# Mutating a minibinder against a PadR family regulator

The starting design is a helical minibinder of 94 residues. It rests its second and third helices, and the loop between them, against its target, a bacterial PadR family transcriptional regulator.

Target sequence: MKEQNELKKGSTQTLILAVLSDSPSHGYAIAREIERRSASALKMGEGALYPALRALETDGFISSAWEVQISGPARKVYTLTGKGHGELARQRSAWQKFSDAVNSVIGGAPHGQPT

Starting design: DDYKEIKKKVLEEIRELAEALLEKIKEEEHGEHGHGKLSSKILTEAYDFVKQANIIAAAAGKYPNYKDDHYIDELFDFRERLVEFIEKIEEEAQ

Folding the sequences together gives this model.
């Protein structure tokens, strides 16, 4: 049996890695940042977020520790590892190649910088 | 409300479990009569659990009205891992 979501595990992981490449964050902050950057087009449910975080940690792409916050209680903070930086670069490149290929078929025009 | 009472309970459980773990660690370090069965790696992991539990408890005390569903899930996950670790140590110590 296969999940119907084409942007499933791999896409969720890439989004998490991208957020963490800018700064360490706790889970809620990661989800909120994904929503903010996508103008709410991508909403990360709790059922998708924490399994993805656990998988990334198991694979060594992120690490975590409980850390004191400037405001509020200590939170479990996730940090991108060196291996995680490499994986993000790989996934970003793969997405770019895929996106270029699709756009070449659909639009027939060369891609360019966002306006 | 129920969130506040659930959070208070899980934080109290974490503190109690960390105290119990610390006591077991000290027994292992003092166990010159053959009770020192835990490796240095396991003892290091145990002290890390205690350290993190202390960080959690101290910070939570400063924010008794803090409410966040993700935060409480993180607390439950930590408690679960701490319970499992303590059970592992107890089984090895018998």
């Amino acid at each position: 049996m296969k999940e119907q979501n084409e942007l499933k595990k791999g896409s969720t992981q890439t989004l998490i890695l991208a957020v963490l490449s800018d700064s360490p964050s706790h889970g809620y902050a990661i989800a909120r940042e994904i929503e903010r950057r996508s103008a709410s087009a991508l909403k990360m449910g709790e059922g998708a977020l924490y399994p993805a975080l656990r998988a990334l940690e198991t694979d060594g792409f992120i690490s975590s520790a409980w850390e004191v916050q400037i405001s509020g209680p200590a939170r479990k903070v996730y940090t991108l590892t060196g291996k995680g930086h490499g994986e993000l670069a790989r996934q970003r490149s793969a997405w770019q190649k895929f996106s270029d290929a699709v756009n070449s078929v659909i639009g027939g025009a060369p891609h360019g910088q966002p306006t | 409300d129920d969130y506040k009472e659930i959070k208070k309970k899980v934080l109290e459980e974490i503190r109690e479990l960390a105290e119990a773990l610390l006591e077991k660690i000290k027994e292992e370090e003092h166990g010159e009569h053959g009770h020192g069965k835990l490796s240095s790696k396991i003892l290091t992991e145990a002290y890390d659990f205690v350290k993190q539990a202390n960080i959690i408890a101290a910070a939570a005390g400063k924010y008794p009205n803090y409410k966040d569903d993700h935060y409480i899930d993180e607390l439950f996950d930590f408690r679960e891992r701490l319970v499992e670790f303590i059970e592992k140590i107890e089984e090895e110590a018998q």

Binder Gln52, Ile56, Glu74, Leu75 and Phe78 gather around target Trp66. The binder's loop lays Tyr63 and Tyr66 against target Gly72 and Pro73, while its acidic side chains pair with target Arg54 and Arg75.

All structures and mutation effects here are computed, not measured. Each variant is made from, and compared with, the best design so far, called the reference.

## I56L/Y71R

What happens with leucine at position 56 in helix 2 and arginine at 71 in helix 3?

Result: Predicted binding is much weaker. In the reference, Ile56 touches target Trp66, and Tyr71 lies against target Pro73 and Arg75. The variant cannot be placed reliably, and either mutation could be responsible.

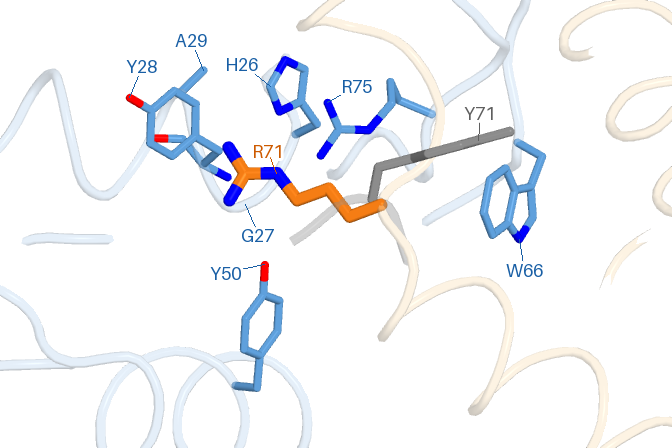
Y71R overlaid on the reference pose near target Tyr28, Tyr50, Trp66 and Arg75, with the old side chain gray, the new one orange and target residues blue. In every panel, a dashed line is a polar contact in that particular model; the description keeps to bonds found in a majority of the models.

## F49W/R81D

How does a larger ring in helix 2 combine with a charge reversal in helix 3?

Result: Computed binding goes up, and this variant becomes the reference. Arg81 sat near the positive target residues Arg54 and Lys76, whereas Asp81 just grazes that lysine. Neither ring at binder position 49 keeps a target contact. Binder Gln52 gains a hydrogen bond to the backbone of target Trp66, which binder Tyr71 now also touches. Relief of charge repulsion is a plausible cause, though the two mutations are not tested separately.

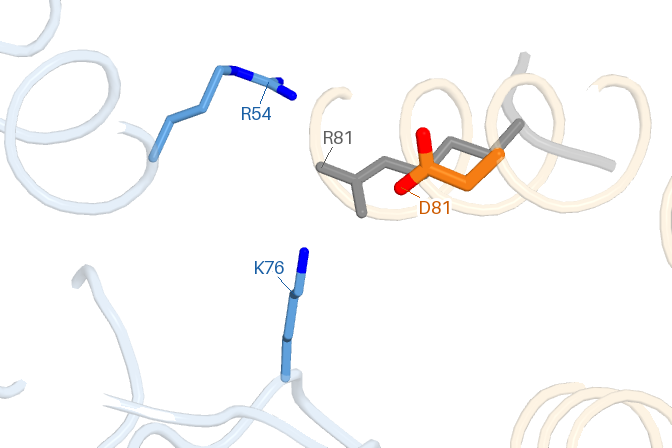
R81D beside target Arg54 and Lys76.

## Q52N

What does shortening the binder's Gln52 by one carbon do?

Result: The modelled interaction gets weaker. Glutamine bonds to the backbone of target Trp66, but asparagine apparently cannot reach it in this setting. Binder Tyr71 also loses contact with that tryptophan.

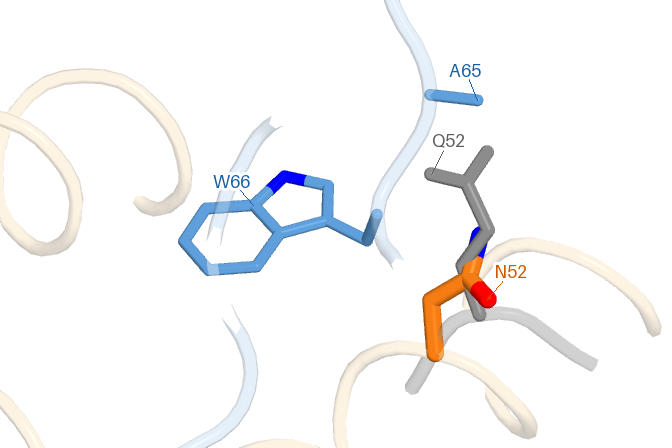
Q52N beside target Ala65 and Trp66.

## E45Y/D69K/F78Q

How does the binder fare with a new tyrosine in helix 2, plus lysine and glutamine in helix 3?

Result: It is a far poorer predicted binder, with no dependable placement. Of the replaced residues, only Phe78 had a steady contact, against target Trp66. That makes the lost ring a suspect, without clearing the other mutations.

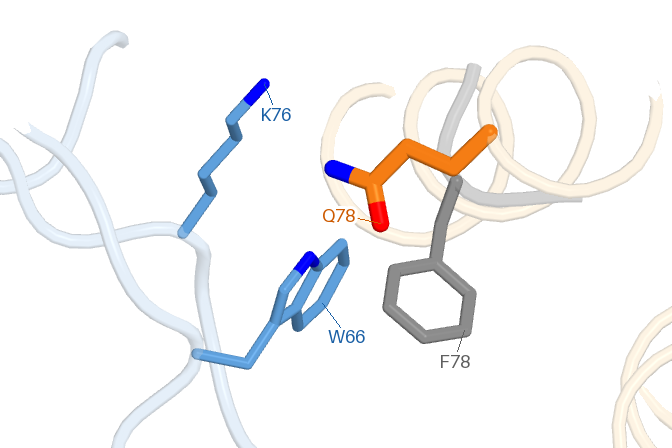
F78Q overlaid on the reference pose near target Trp66 and Lys76.

## F78V

What if binder position 78 stays hydrophobic but shrinks to valine?

Result: Computed binding goes down sharply. Valine still touches target Trp66, but binder Ala59 loses target Pro73 and Ala74. A small branched side chain probably cannot match the broad surface that phenylalanine offers a tryptophan.

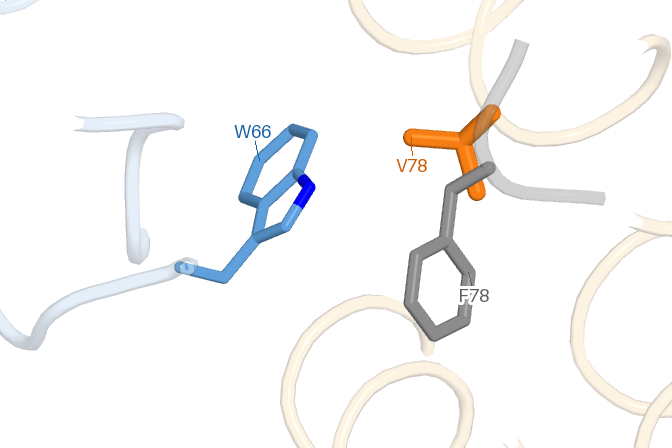
F78V beside target Trp66.

## Y63W

What follows when tryptophan replaces Tyr63 in the binder's loop?

Result: This mutation is expected to hurt greatly. Tyrosine fits against target Gly72 and Pro73 and hydrogen-bonds to the glycine's backbone. Tryptophan is bulkier and lacks the hydroxyl, which may spoil that fit, but its position is too uncertain to tell.

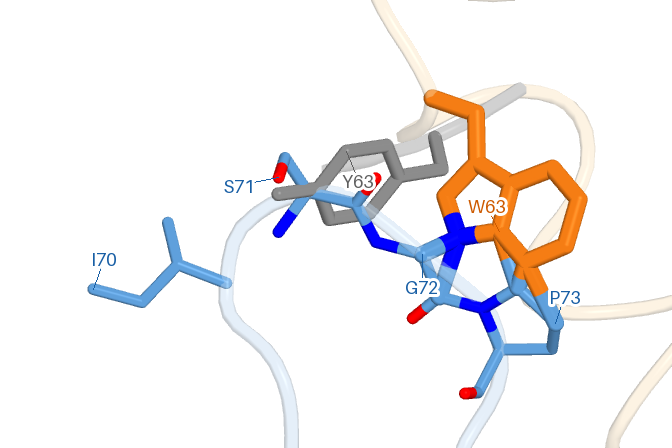
Y63W near target Ile70, Ser71, Gly72 and Pro73.

## Q52K

How does a long, positive lysine compare with the binder's Gln52?

Result: Predicted binding is weaker. Lysine finds no lasting partner, and the bond to the backbone of target Trp66 disappears. New contacts from binder Asp73 to target Tyr50 and binder Glu74 to target Lys76 apparently do not compensate.

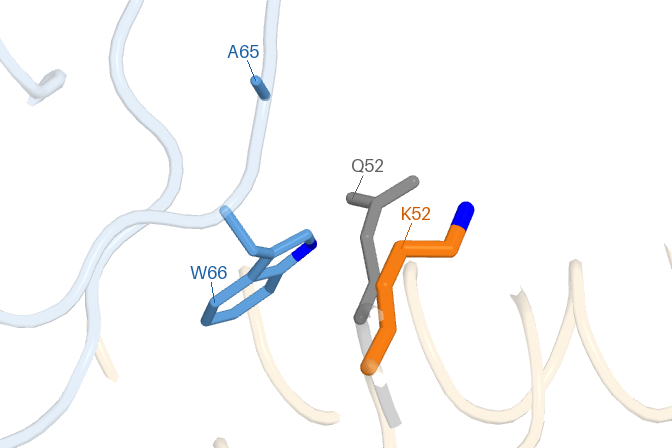
Q52K beside target Ala65 and Trp66.

## Y66E

What does an acidic side chain do in place of the binder loop's Tyr66?

Result: The variant is a poorer predicted binder. Tyrosine rested on target Pro73 and hydrogen-bonded to target Arg75, while glutamate holds neither. Binder Tyr63 also loses its bond to target Gly72, suggesting that the loop's tyrosines support each other.

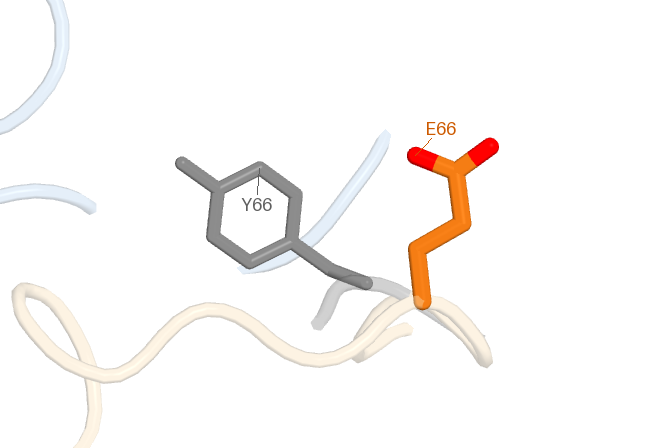
Y66E with the reference binder overlaid on the new pose, and no target residue near enough to draw.

## I56N

What happens when the binder's hydrophobic Ile56 becomes a polar asparagine?

Result: The modelled interaction gets much weaker. Isoleucine lay against target Trp66, and the variant has no trustworthy pose. Burying an amide without hydrogen-bond partners is costly, which may be the trouble here.

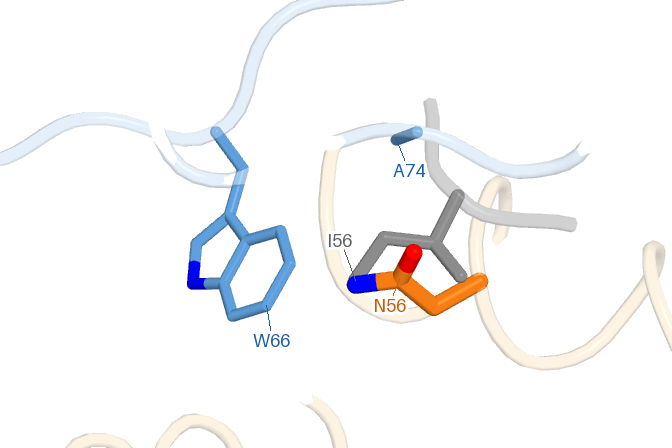
I56N near target Trp66 and Ala74.

## D48N/Q52N

How do two new asparagines in helix 2 perform together?

Result: Computed binding goes down. Binder position 48 has no steady target contact before or after. Binder Asn52 touches target Trp66 but lacks glutamine's backbone hydrogen bond, the same bond lost with Q52N alone.

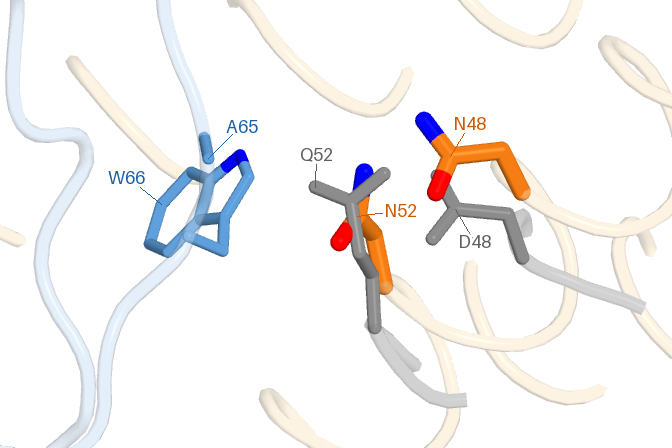
D48N/Q52N with target Ala65 and Trp66.

## H70F/L75M

What comes of placing phenylalanine and methionine at these helix 3 positions?

Result: The pair is expected to hurt considerably. Binder His70 hydrogen-bonded to target Glu46 and Tyr50. Phenylalanine spreads over target Gly27, Tyr28, Ala31, Glu46 and Leu49 but cannot form those bonds. Binder Met75 only brushes target Trp66, where leucine had packed. Either loss could outweigh the added contact surface.

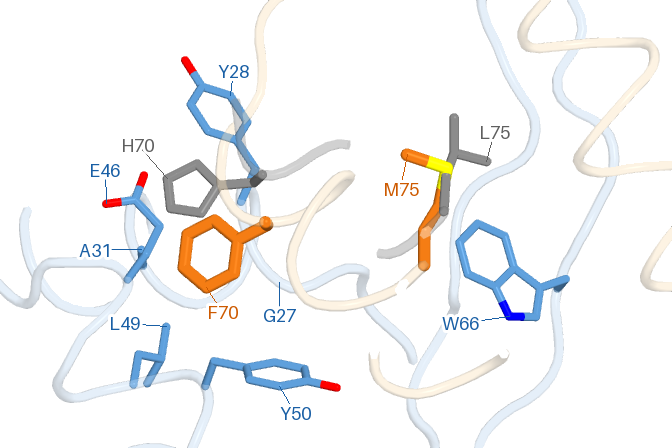
H70F/L75M with target Tyr28, Glu46, Leu49, Tyr50 and Trp66.

## Q52N/I56A/D69K

What if two helix 2 side chains shrink while position 69 in helix 3 reverses charge?

Result: Predicted binding is stronger, and all three mutations join the reference. Binder Lys69 forms a salt bridge with target Glu46, where aspartate had no steady partner. Binder Ala56 keeps contact with target Trp66, binder Ile55 joins it, and Asn52 now makes the backbone hydrogen bond. Binder Ala59 lets go of the target loop.

Alanine may let helix 2 settle close enough for the shorter amide to reach, which would explain why Q52N behaves differently alone. No single mutation can be credited.

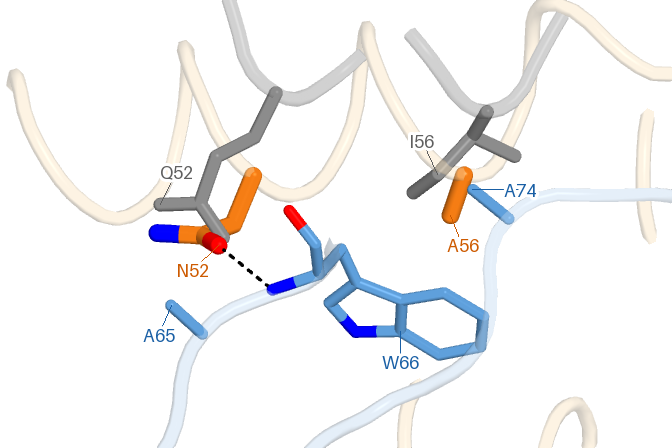
Q52N/I56A near target Ala65, Trp66 and Ala74.

## D81Q

What is the effect of a neutral glutamine at binder position 81?

Result: The modelled interaction gets stronger, making this the new reference. In the preceding reference, Asp81 forms salt bridges with target Arg54 and Lys76. Glutamine instead rests against that arginine, which gains a salt bridge to binder Glu84, while binder Glu74 gains packing against target Arg75. The benefit may come from this rearrangement as a whole.

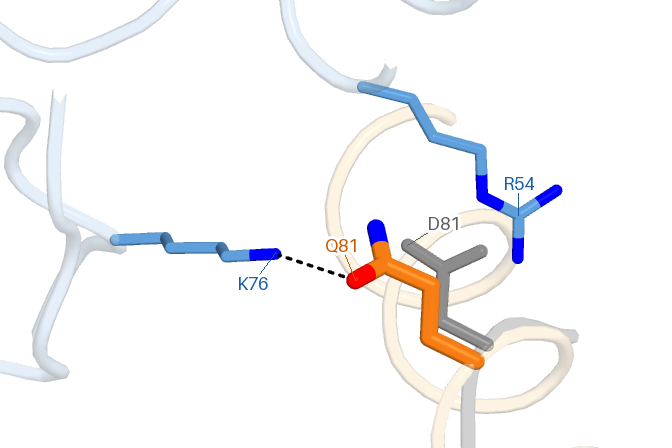
D81Q beside target Arg54 and Lys76.

## D48N/F78Q

How do amides at binder positions 48 and 78 affect this reference?

Result: Computed binding goes down steeply. Position 48 still has no lasting target contact. Binder Gln78 touches target Trp66 and hydrogen-bonds to it and to target Lys76, yet these bonds seem a poor exchange for aromatic packing.

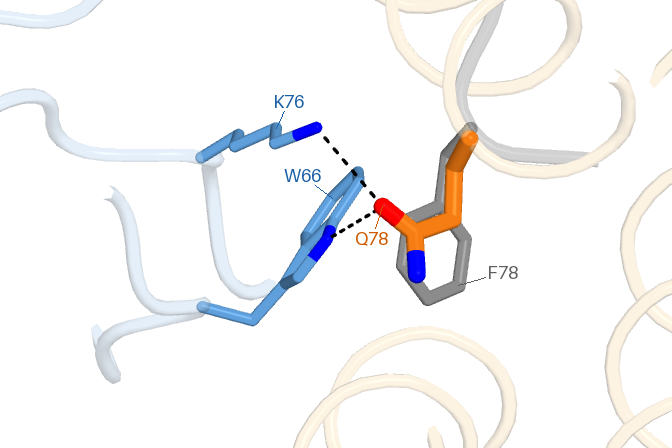
F78Q beside target Trp66 and Lys76.

## K9E/D48N/E84F

What happens with one mutation in each of helices 1, 2 and 3?

Result: This is a much poorer predicted binder, and its placement is uncertain. Binder Lys9 and Asp48 had no steady target contacts, while Glu84 paired with target Arg54. Phenylalanine cannot keep that salt bridge, a possible cause that this variant does not isolate.

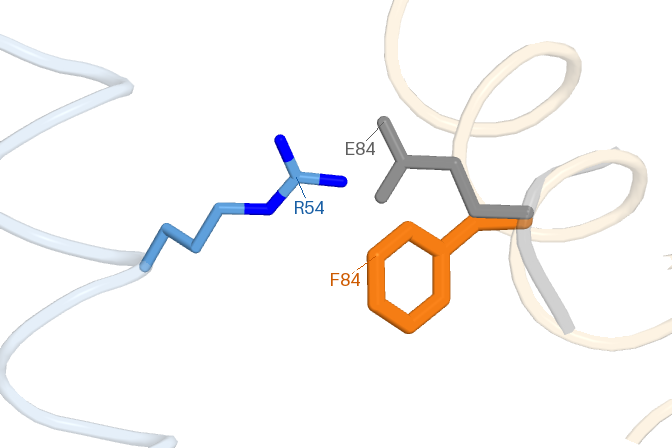
E84F overlaid on the reference pose near target Arg54.

## K69R

How does arginine compare with lysine at binder position 69?

Result: Predicted binding is about the same, and the reference keeps lysine. Arginine does not maintain the salt bridge to target Glu46, so that particular pairing appears dispensable.

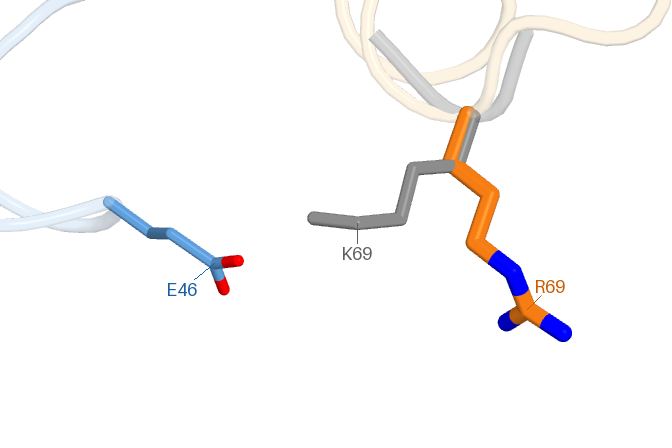
K69R near target Glu46.

## E74Y/F78V

What if helix 3 gains a ring at position 74 and gives one up at 78?

Result: The modelled interaction gets far weaker, with no reliable pose. Binder Glu74 touched target Trp66, paired with target Arg75 and bonded to the backbone of target Lys76. Tyrosine lacks its charge, but F78V alone was already very damaging in an earlier reference, so the tyrosine's share is unknown.

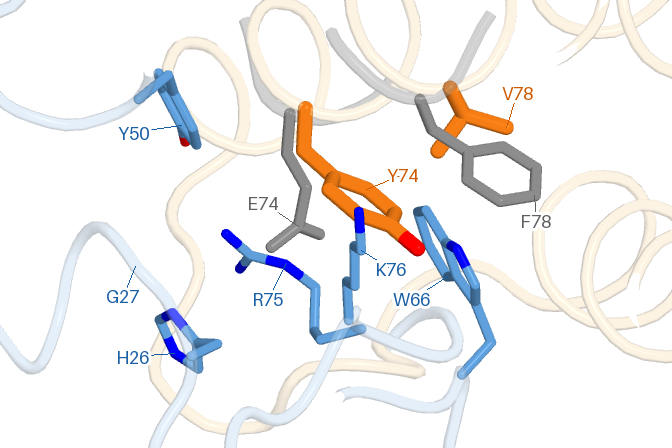
E74Y/F78V overlaid on the reference pose near target Tyr50, Trp66, Arg75 and Lys76.

## Y66R

What does a positive side chain do in place of the binder's Tyr66?

Result: Predicted binding is much weaker. The binder adopts a different pose, with arginine bonding to target Ser71 instead of engaging target Pro73 and Arg75. Both charges tried here fare poorly, suggesting that tyrosine's ring and hydroxyl are what suit the site.

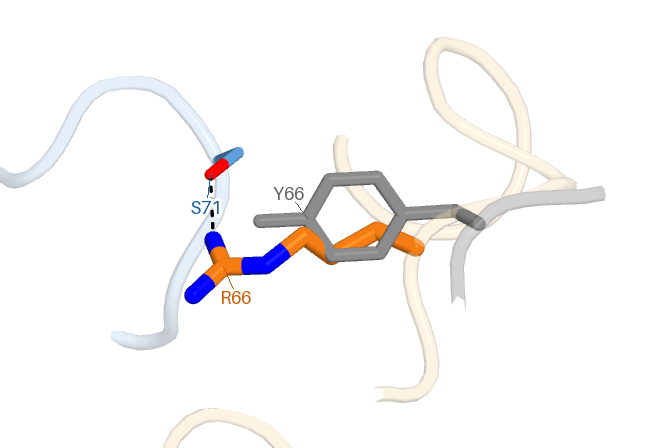
Y66R near target Ser71, with the reference binder overlaid on the new pose.

## F78Q

What does glutamine at binder position 78 do on its own?

Result: Computed binding goes down by a large margin. Glutamine again hydrogen-bonds to target Trp66 and Lys76, but binder Glu74 loses packing against target Arg75 and Lys76, and binder Glu84 loses its salt bridge. Replacing the ring is enough for a large loss, perhaps because it also steadies neighbouring contacts.

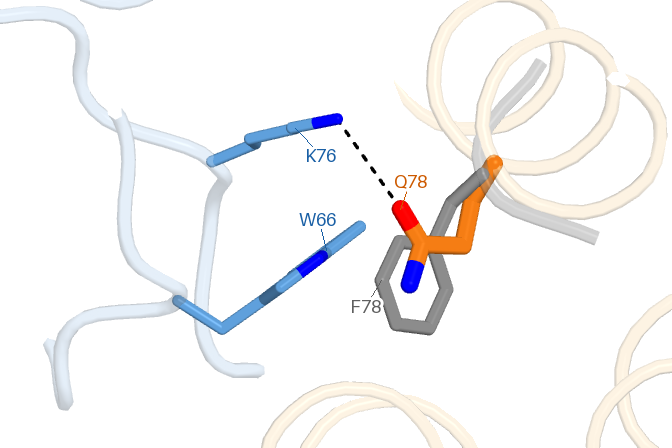
F78Q with target Trp66 and Lys76.

## The final design: F49W/Q52N/I56A/D69K/R81Q

The best design is the D81Q variant, which inherits F49W and Q52N/I56A/D69K. It is a far better predicted binder than the start, with a confidently modelled interface.

Final design: DDYKEIKKKVLEEIRELAEALLEKIKEEEHGEHGHGKLSSKILTEAYDWVKNANIAAAAAGKYPNYKDKHYIDELFDFREQLVEFIEKIEEEAQ

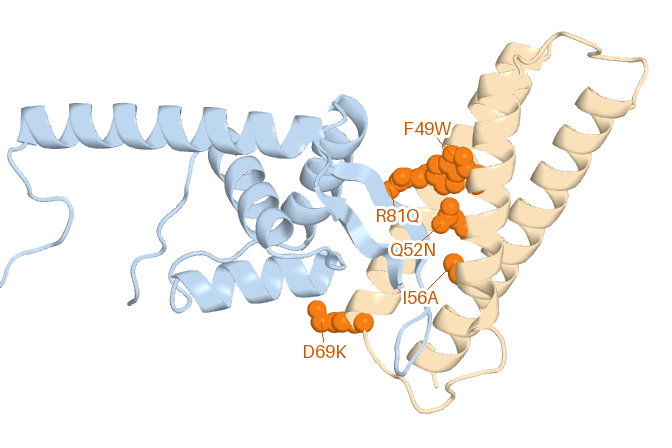
The whole final complex, with the target pale blue, the binder pale orange and side chains that differ from the start as orange spheres.

## What this target wants from a binder

The predictions favor a largely hydrophobic cradle for target Trp66, built from binder Ile55, Ala56, Leu75 and especially the aromatic Phe78. Beside it, they favor an amide at binder position 52 that reaches the tryptophan's backbone: glutamine alongside Ile56, or asparagine together with I56A/D69K.

Along target Gly72, Pro73 and Arg75, they favor tyrosines at binder positions 63 and 66, accompanied by binder Tyr71 and the acidic Asp68 and Glu74. Near target Arg54, the preferred arrangement is a neutral binder Gln81 with an acidic Glu84. The best design also keeps His70 against target Tyr28, while lysine and arginine serve about equally at binder position 69.

In the binder, the predictions argue against valine or glutamine at 78, polar asparagine at 56, lysine at 52, tryptophan at 63, a charge at 66 and probably a positive charge at 81. Extra hydrogen bonds do not necessarily repay lost packing, and a mutation expected to hurt alone can still belong to a better combination.